Designing an antibody Fv against a bacterial nucleotidyl transferase domain

A binder at this site must cover exposed tyrosine and leucine side chains on a helix while accommodating the acidic residues around them. The target is a bacterial polymerase nucleotidyl transferase domain-containing protein. All structures and binding effects here are computed, not measured.

Target sequence: MDVRTVIDGMNRNLKLRFSDYRGVYFFGSRQRGDFQEDSDYDLVFVFDGKPDWRKEDQIRDIVYQHALEYDVIIDGKYYAQDEIEHYRTPFCEIVYKEGKFYGV

Starting Fv: VH: EVQLVQSGAEVKKPGESLKISCKGSGYTQRLYLAHWVRQAPGQRLEWMGSINTTRGKPAYNQKFKDRFVFSLDTSVSTAYLQISSLKAEDTAVYYCARRIDYRREYWGQGTTVTVSS VL: DIQMTQSPSSVSASVGDRVTITCSASQGNFRLLNWYQQKPGKAPKLLIYHTYSLESGVPSRFSGSGSGTDFTLTISSLQPEDFATYYCQYQRKTITTFGGGTKLEIK

Numbering is sequential along each chain. Binder residues are marked VH or VL, and unmarked residues belong to the target. The parent sequence is the best design at each step.

How would you categorise glutamine in place of VH Arg99 with proline in place of VH Tyr102: affinity-enhancing, affinity-reducing or affinity-neutral? Strongly affinity-reducing, by prediction. In the parent sequence both residues lie against Tyr64, and VH Tyr102 hydrogen-bonds to Arg60 and makes a backbone hydrogen bond with Asp61. Proline lacks a backbone NH and may disrupt this arrangement, but the variant cannot be placed reliably on the target.

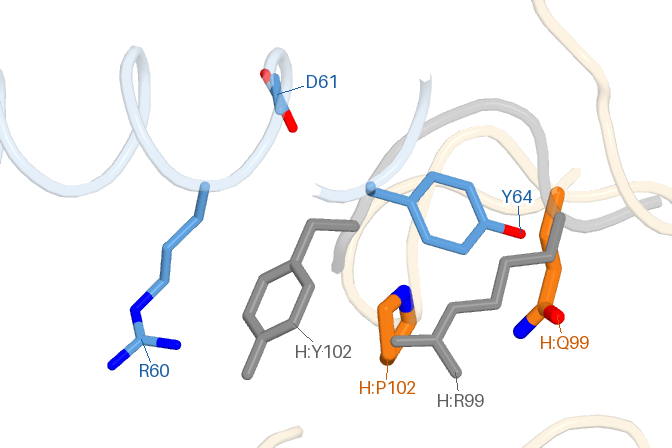
VH Gln99 and VH Pro102 are overlaid on the parent pose near Arg60, Asp61 and Tyr64, with old side chains gray, new ones orange and target residues blue. Here and below, any dashes link polar atoms that lie close in one sampled model; a bond that most other predictions lack is treated as absent in the text.

Is binding worse or better with glutamate in place of VH Asp101 and glycine in place of VL Lys93? Better, as computed, and both are carried forward. VH Asp101 sits near the like-charged Asp61, whereas glutamate only grazes Asp61 and Tyr64, perhaps easing repulsion. Glycine gives up most of the lysine's contact with Ile73, and VH Gln29 and VH Leu31 lose contacts with Gln65. Either replacement could account for the gain.

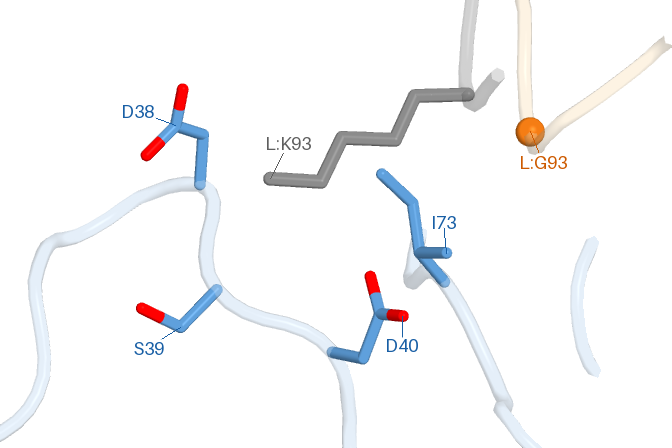
Glycine replaces VL Lys93 near Asp38, Ser39, Asp40 and Ile73.

Does valine in place of VH Leu31, with histidine in place of VL Gly93, reduce affinity? No, predicted affinity seems about steady, and the parent sequence stays. Valine keeps Leu68, loses Glu69 and gains a backbone hydrogen bond with Gln65. Histidine rests on Ile73 and Ile74 and hydrogen-bonds to the latter's backbone. The added contacts bring no evident net benefit.

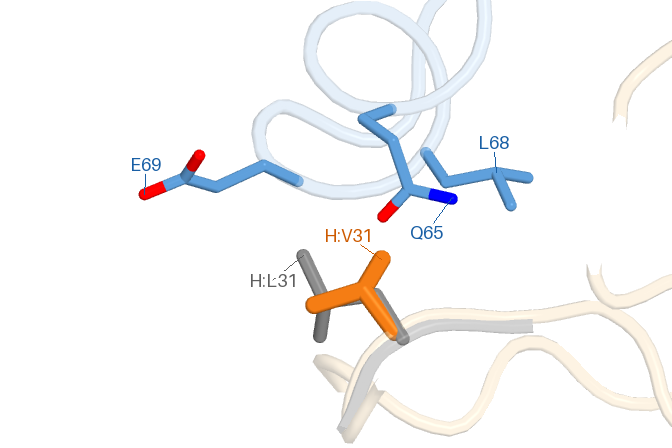
Valine replaces VH Leu31 near Gln65, Leu68 and Glu69.

Might methionine in place of VH Tyr32 and phenylalanine in place of VL Gly93 make a weaker binder? Yes, a weaker one is predicted. Methionine, like the tyrosine, only skims the target, while phenylalanine settles against Tyr64, Ala67 and Ile73. These contacts do not explain the decline, which could reflect a cost to either loop's shape.

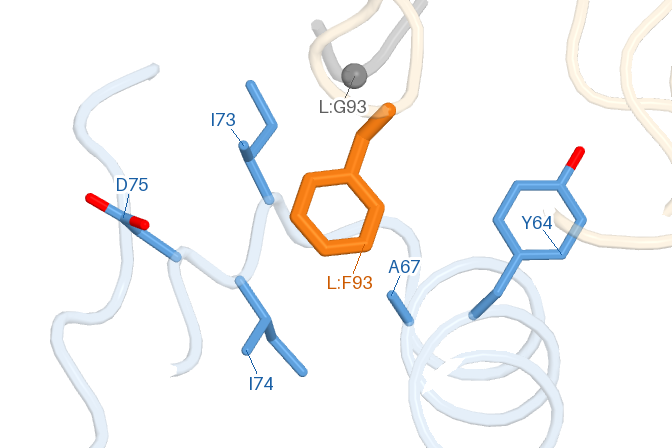
Phenylalanine replaces VL Gly93 near Tyr64, Ala67 and Ile73.

With glutamine in place of VL Arg92 and leucine in place of VL Gly93, does the Fv bind more or less avidly? Less avidly, the modelling suggests. Leucine reaches Tyr64, but glutamine forfeits the arginine's salt bridge to Asp40, and VH Tyr102 loses its hydrogen bond to Arg60. Removing a positive charge beside the target's acidic loop is a plausible cost.

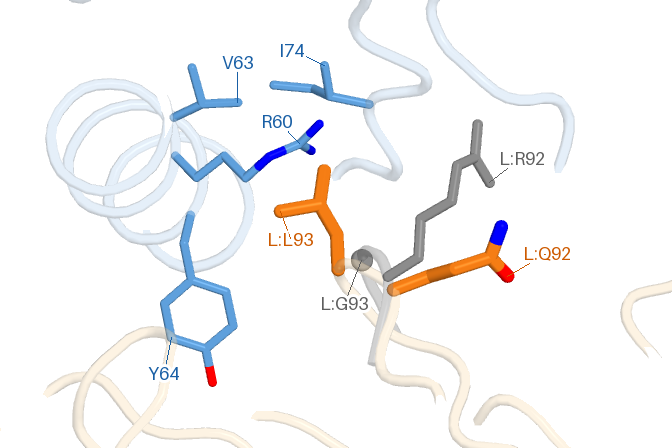
VL Gln92 and VL Leu93 appear with Arg60, Val63, Tyr64 and Ile74, with the parent overlaid on the variant's pose.

Is glutamine in place of VH Asn52, with alanine in place of VL His50, affinity-enhancing, affinity-reducing or affinity-neutral? It is computed to be sharply affinity-reducing. The asparagine hydrogen-bonds to Asp71, while the histidine only brushes Arg60. A longer amide may not fit, though the variant gives no dependable complex in which to check.

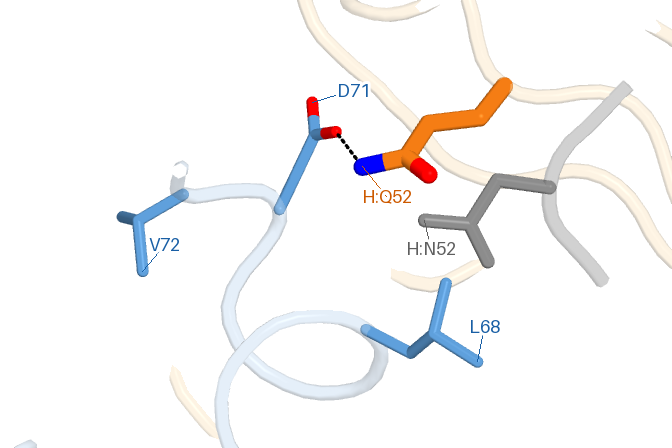
Glutamine replaces VH Asn52 near Leu68, Asp71 and Val72.

Is binding worse or better with arginine in place of VL Phe30 and phenylalanine in place of VL Thr94? Predicted binding is better, and both join the parent sequence. Neither old residue holds a stable target contact, nor does the arginine. The new ring lies against Leu68 and Asp71, VH Asn52 also meets Leu68, and VH Leu31 regains its bond with Gln65. Covering the leucine may help, although VL Arg31 now approaches the like-charged Arg60, and neither replacement is tested alone.

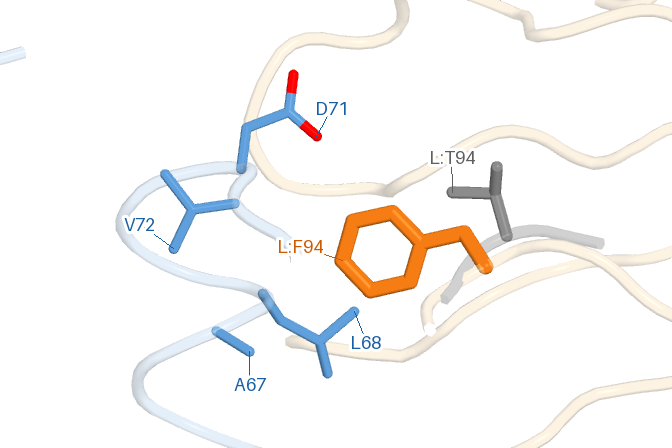
Phenylalanine replaces VL Thr94 near Ala67, Leu68, Asp71 and Val72.

Does alanine in place of VH Leu33, with glycine in place of VH Arg55, reduce affinity? Yes, predicted affinity falls steeply, and the binding geometry becomes uncertain. Glycine cannot keep the arginine's salt bridge to Asp71. The leucine touches Tyr64 and Leu68 only lightly, but its bulk may support the binding loops.

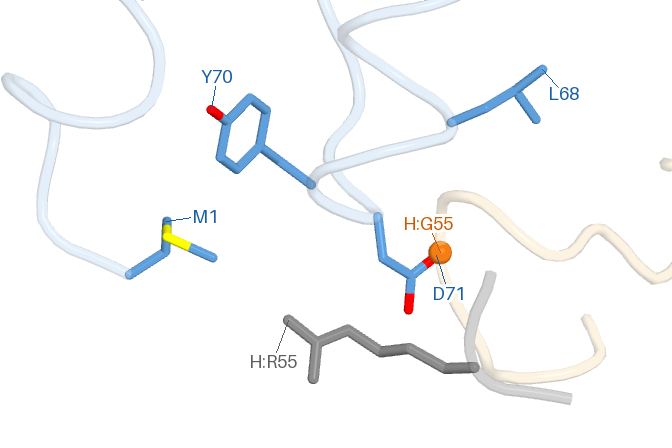
Glycine in place of VH Arg55 is overlaid on the parent pose near Leu68, Tyr70 and Asp71.

Would asparagine in place of VH Thr54 and arginine in place of VL Ser53 make a weaker binder? No, a stronger one is predicted, and both are kept. Threonine hydrogen-bonds to the backbone of Leu68, whereas asparagine bonds to that of Glu69. Arginine lies against Trp53, a common pairing of cation and aromatic ring, where serine has no lasting contact. VH Leu33 gains a backbone hydrogen bond with Tyr64, and VL Arg92 bonds to the backbone of Asp38. These gains apparently outweigh losing the VH Arg55 salt bridge and the contact of VL Phe94 with Leu68.

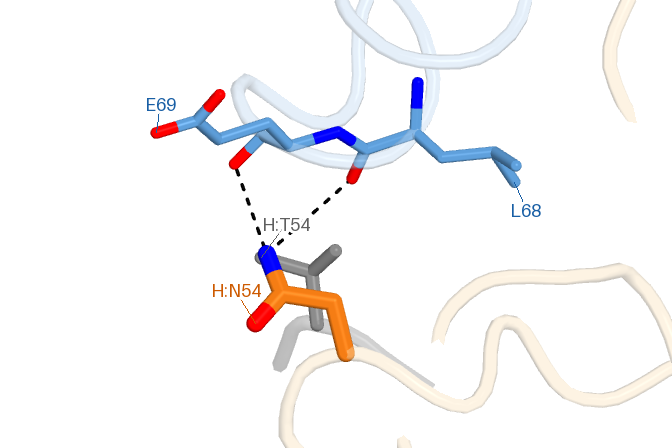
Asparagine replaces VH Thr54 near Leu68 and Glu69.

With proline in place of VH Tyr102 and tyrosine in place of VL Arg92, does the Fv bind more or less avidly? Far less avidly, by computation. Proline loses the hold on Arg60, Asp61 and Tyr64, and VH Leu31, VH Leu33 and VH Arg99 lose backbone hydrogen bonds to the helix. The new tyrosine offers Asp40 a hydrogen bond but no countercharge. A fresh salt bridge from VL Arg53 to Asp57 evidently cannot compensate.

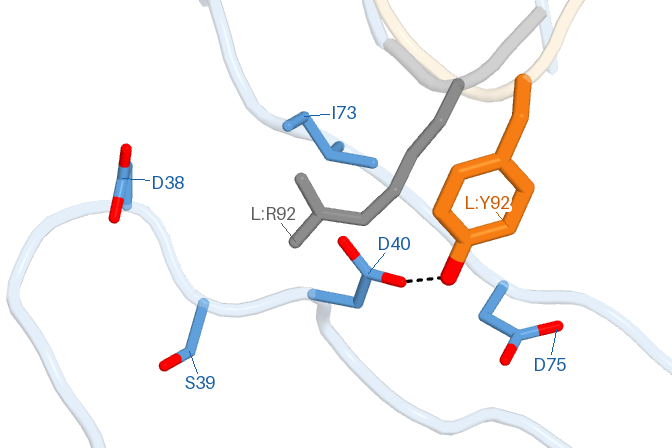
Tyrosine replaces VL Arg92 near Asp38, Asp40 and Ile73.

How would you categorise arginine in place of VH Asn52 with proline in place of VH Tyr102: enhancing, reducing or neutral? Affinity-reducing, as modelled. Arginine forms a salt bridge with Asp71 but surrenders the asparagine's contacts with Leu68. Proline sits against the helix without the backbone hydrogen bond to Asp61, and VH Leu33 loses its bond with Tyr64. The missing hydrogen bonds may outweigh the new charge pair.

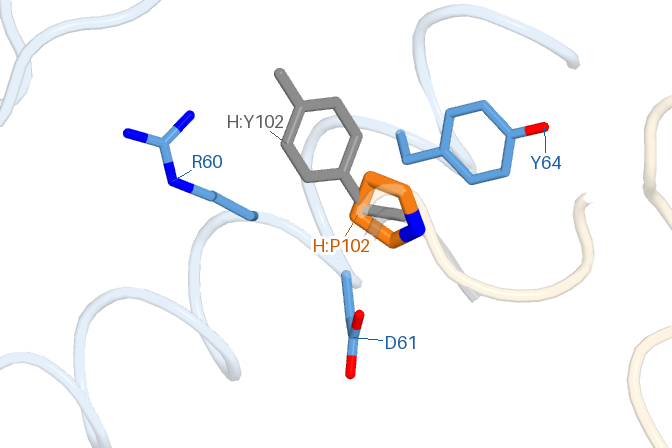
Proline replaces VH Tyr102 near Arg60, Asp61 and Tyr64.

Does arginine in place of VH Lys57, with glutamine in place of VH Arg99, reduce affinity? No, computed affinity seems little changed, and neither is kept. The new arginine turns a glancing contact with Asp71 into a salt bridge, while VL Arg92 lets go of Asp38 and Ile73. Glutamine preserves both the packing and the backbone hydrogen bond with Tyr64, suggesting that these need no positive charge.

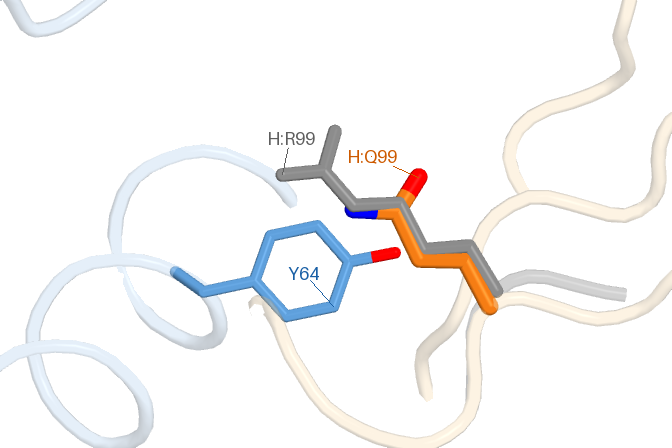
Glutamine replaces VH Arg99 beside Tyr64.

Might proline in place of VH Tyr102 and lysine in place of VL Arg53 make a weaker binder? Yes, a much weaker one is expected. Lysine keeps the contact with Trp53. The backbone bond to Asp61 disappears again, as does the one between VH Leu33 and Tyr64, making proline the likelier cause, though it is not isolated.

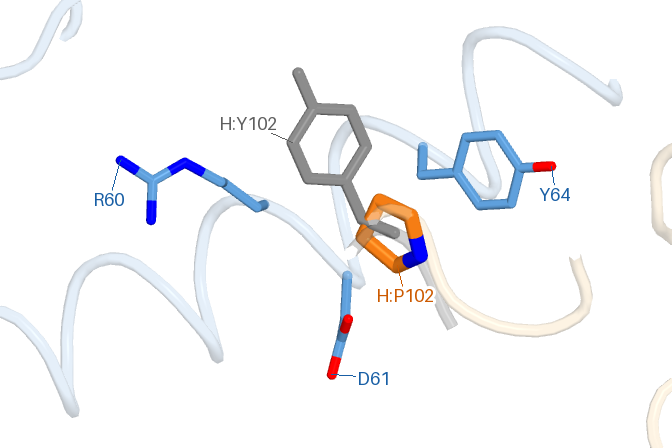
Proline in place of VH Tyr102 is shown with Arg60, Asp61 and Tyr64.

With isoleucine in place of both VH Tyr102 and VL Arg53, does the Fv bind more or less avidly? Less avidly, it seems from the prediction. The isoleucines retain contact with Arg60, Tyr64 and Trp53, and the backbone bond to Asp61 survives. Contacts elsewhere are both gained and lost, leaving no clear explanation. Branched aliphatic groups may suit these surfaces less than an aromatic ring and a cation do.

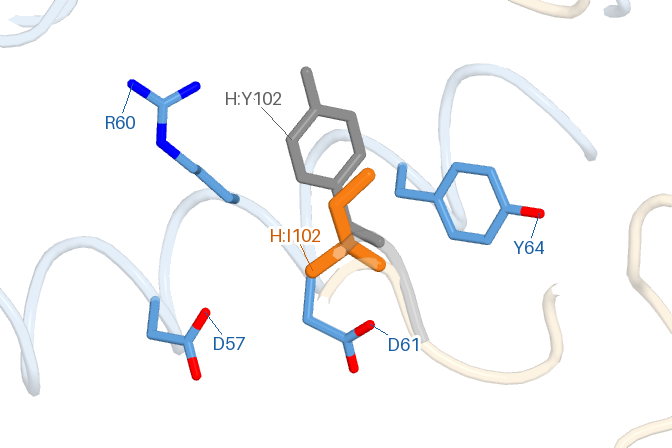
Isoleucine replaces VH Tyr102 near Asp57, Arg60, Asp61 and Tyr64.

Is tryptophan in place of VL Arg53, with methionine in place of VL Arg92, affinity-enhancing, affinity-reducing or affinity-neutral? Strongly affinity-reducing, by prediction. Neither new side chain engages the target consistently, so the arginines' contacts with Trp53, Asp38, Asp40 and Ile73 vanish. Losing both positive charges probably matters against so acidic a surface.

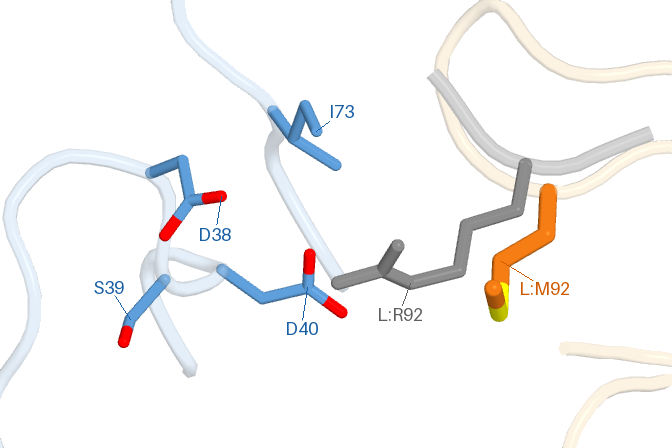
Methionine replaces VL Arg92 near Asp38, Ser39, Asp40 and Ile73.

Is binding worse or better with proline in place of VH Glu101 and asparagine in place of VL Gly93? Predicted binding is far worse, with no trustworthy placement on the target. Both old residues make only faint contacts, so losing those explains little. Proline may distort the loop carrying VH Tyr102, or the glycine's flexibility may be missed.

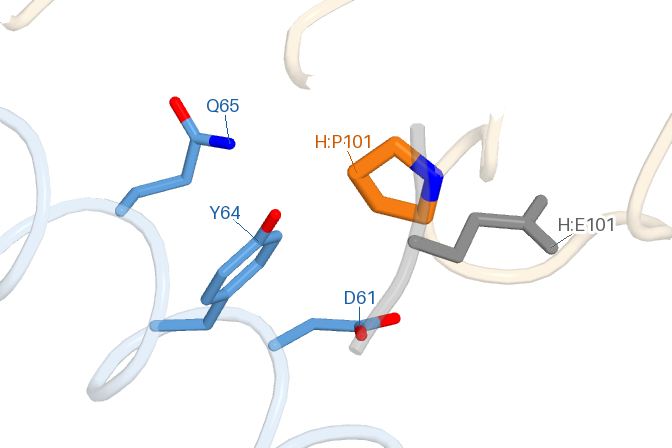
Proline in place of VH Glu101 is overlaid on the parent pose near Asp61, Tyr64 and Gln65.

The best design overall carries VH Asn54, VH Glu101, VL Arg30, VL Arg53, VL Gly93 and VL Phe94. It is predicted to bind far better than the starting Fv, with a confidently modelled interface.

Final Fv: VH: EVQLVQSGAEVKKPGESLKISCKGSGYTQRLYLAHWVRQAPGQRLEWMGSINTNRGKPAYNQKFKDRFVFSLDTSVSTAYLQISSLKAEDTAVYYCARRIEYRREYWGQGTTVTVSS VL: DIQMTQSPSSVSASVGDRVTITCSASQGNRRLLNWYQQKPGKAPKLLIYHTYRLESGVPSRFSGSGSGTDFTLTISSLQPEDFATYYCQYQRGFITTFGGGTKLEIK

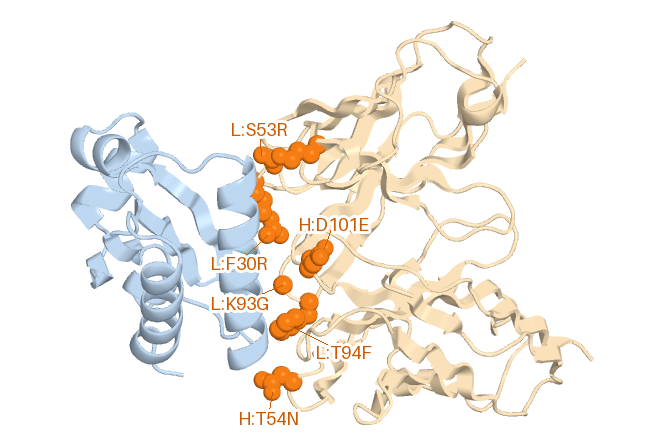
The final complex shows the target in pale blue, the binder in pale orange and the side chains that differ from the start as orange spheres.

The predictions favor a binder that holds the target helix through backbone hydrogen bonds and packing, using VH Leu31, VH Leu33, VH Arg99 (where glutamine seems tolerated) and the aromatic VH Tyr102. They favor short amides, VH Asn52 and VH Asn54, near Leu68, Glu69 and Asp71, with the ring of VL Phe94 alongside. At the edges, they favor VL Arg92 against Asp40 and VL Arg53 against Trp53.

They disfavor proline at VH positions 101 and 102, uncharged replacements for VL Arg92, and large hydrophobic groups at VL position 93. Extra salt bridges to Asp71 bring no evident gain. Because the replacements come in pairs, each single-position preference remains an inference.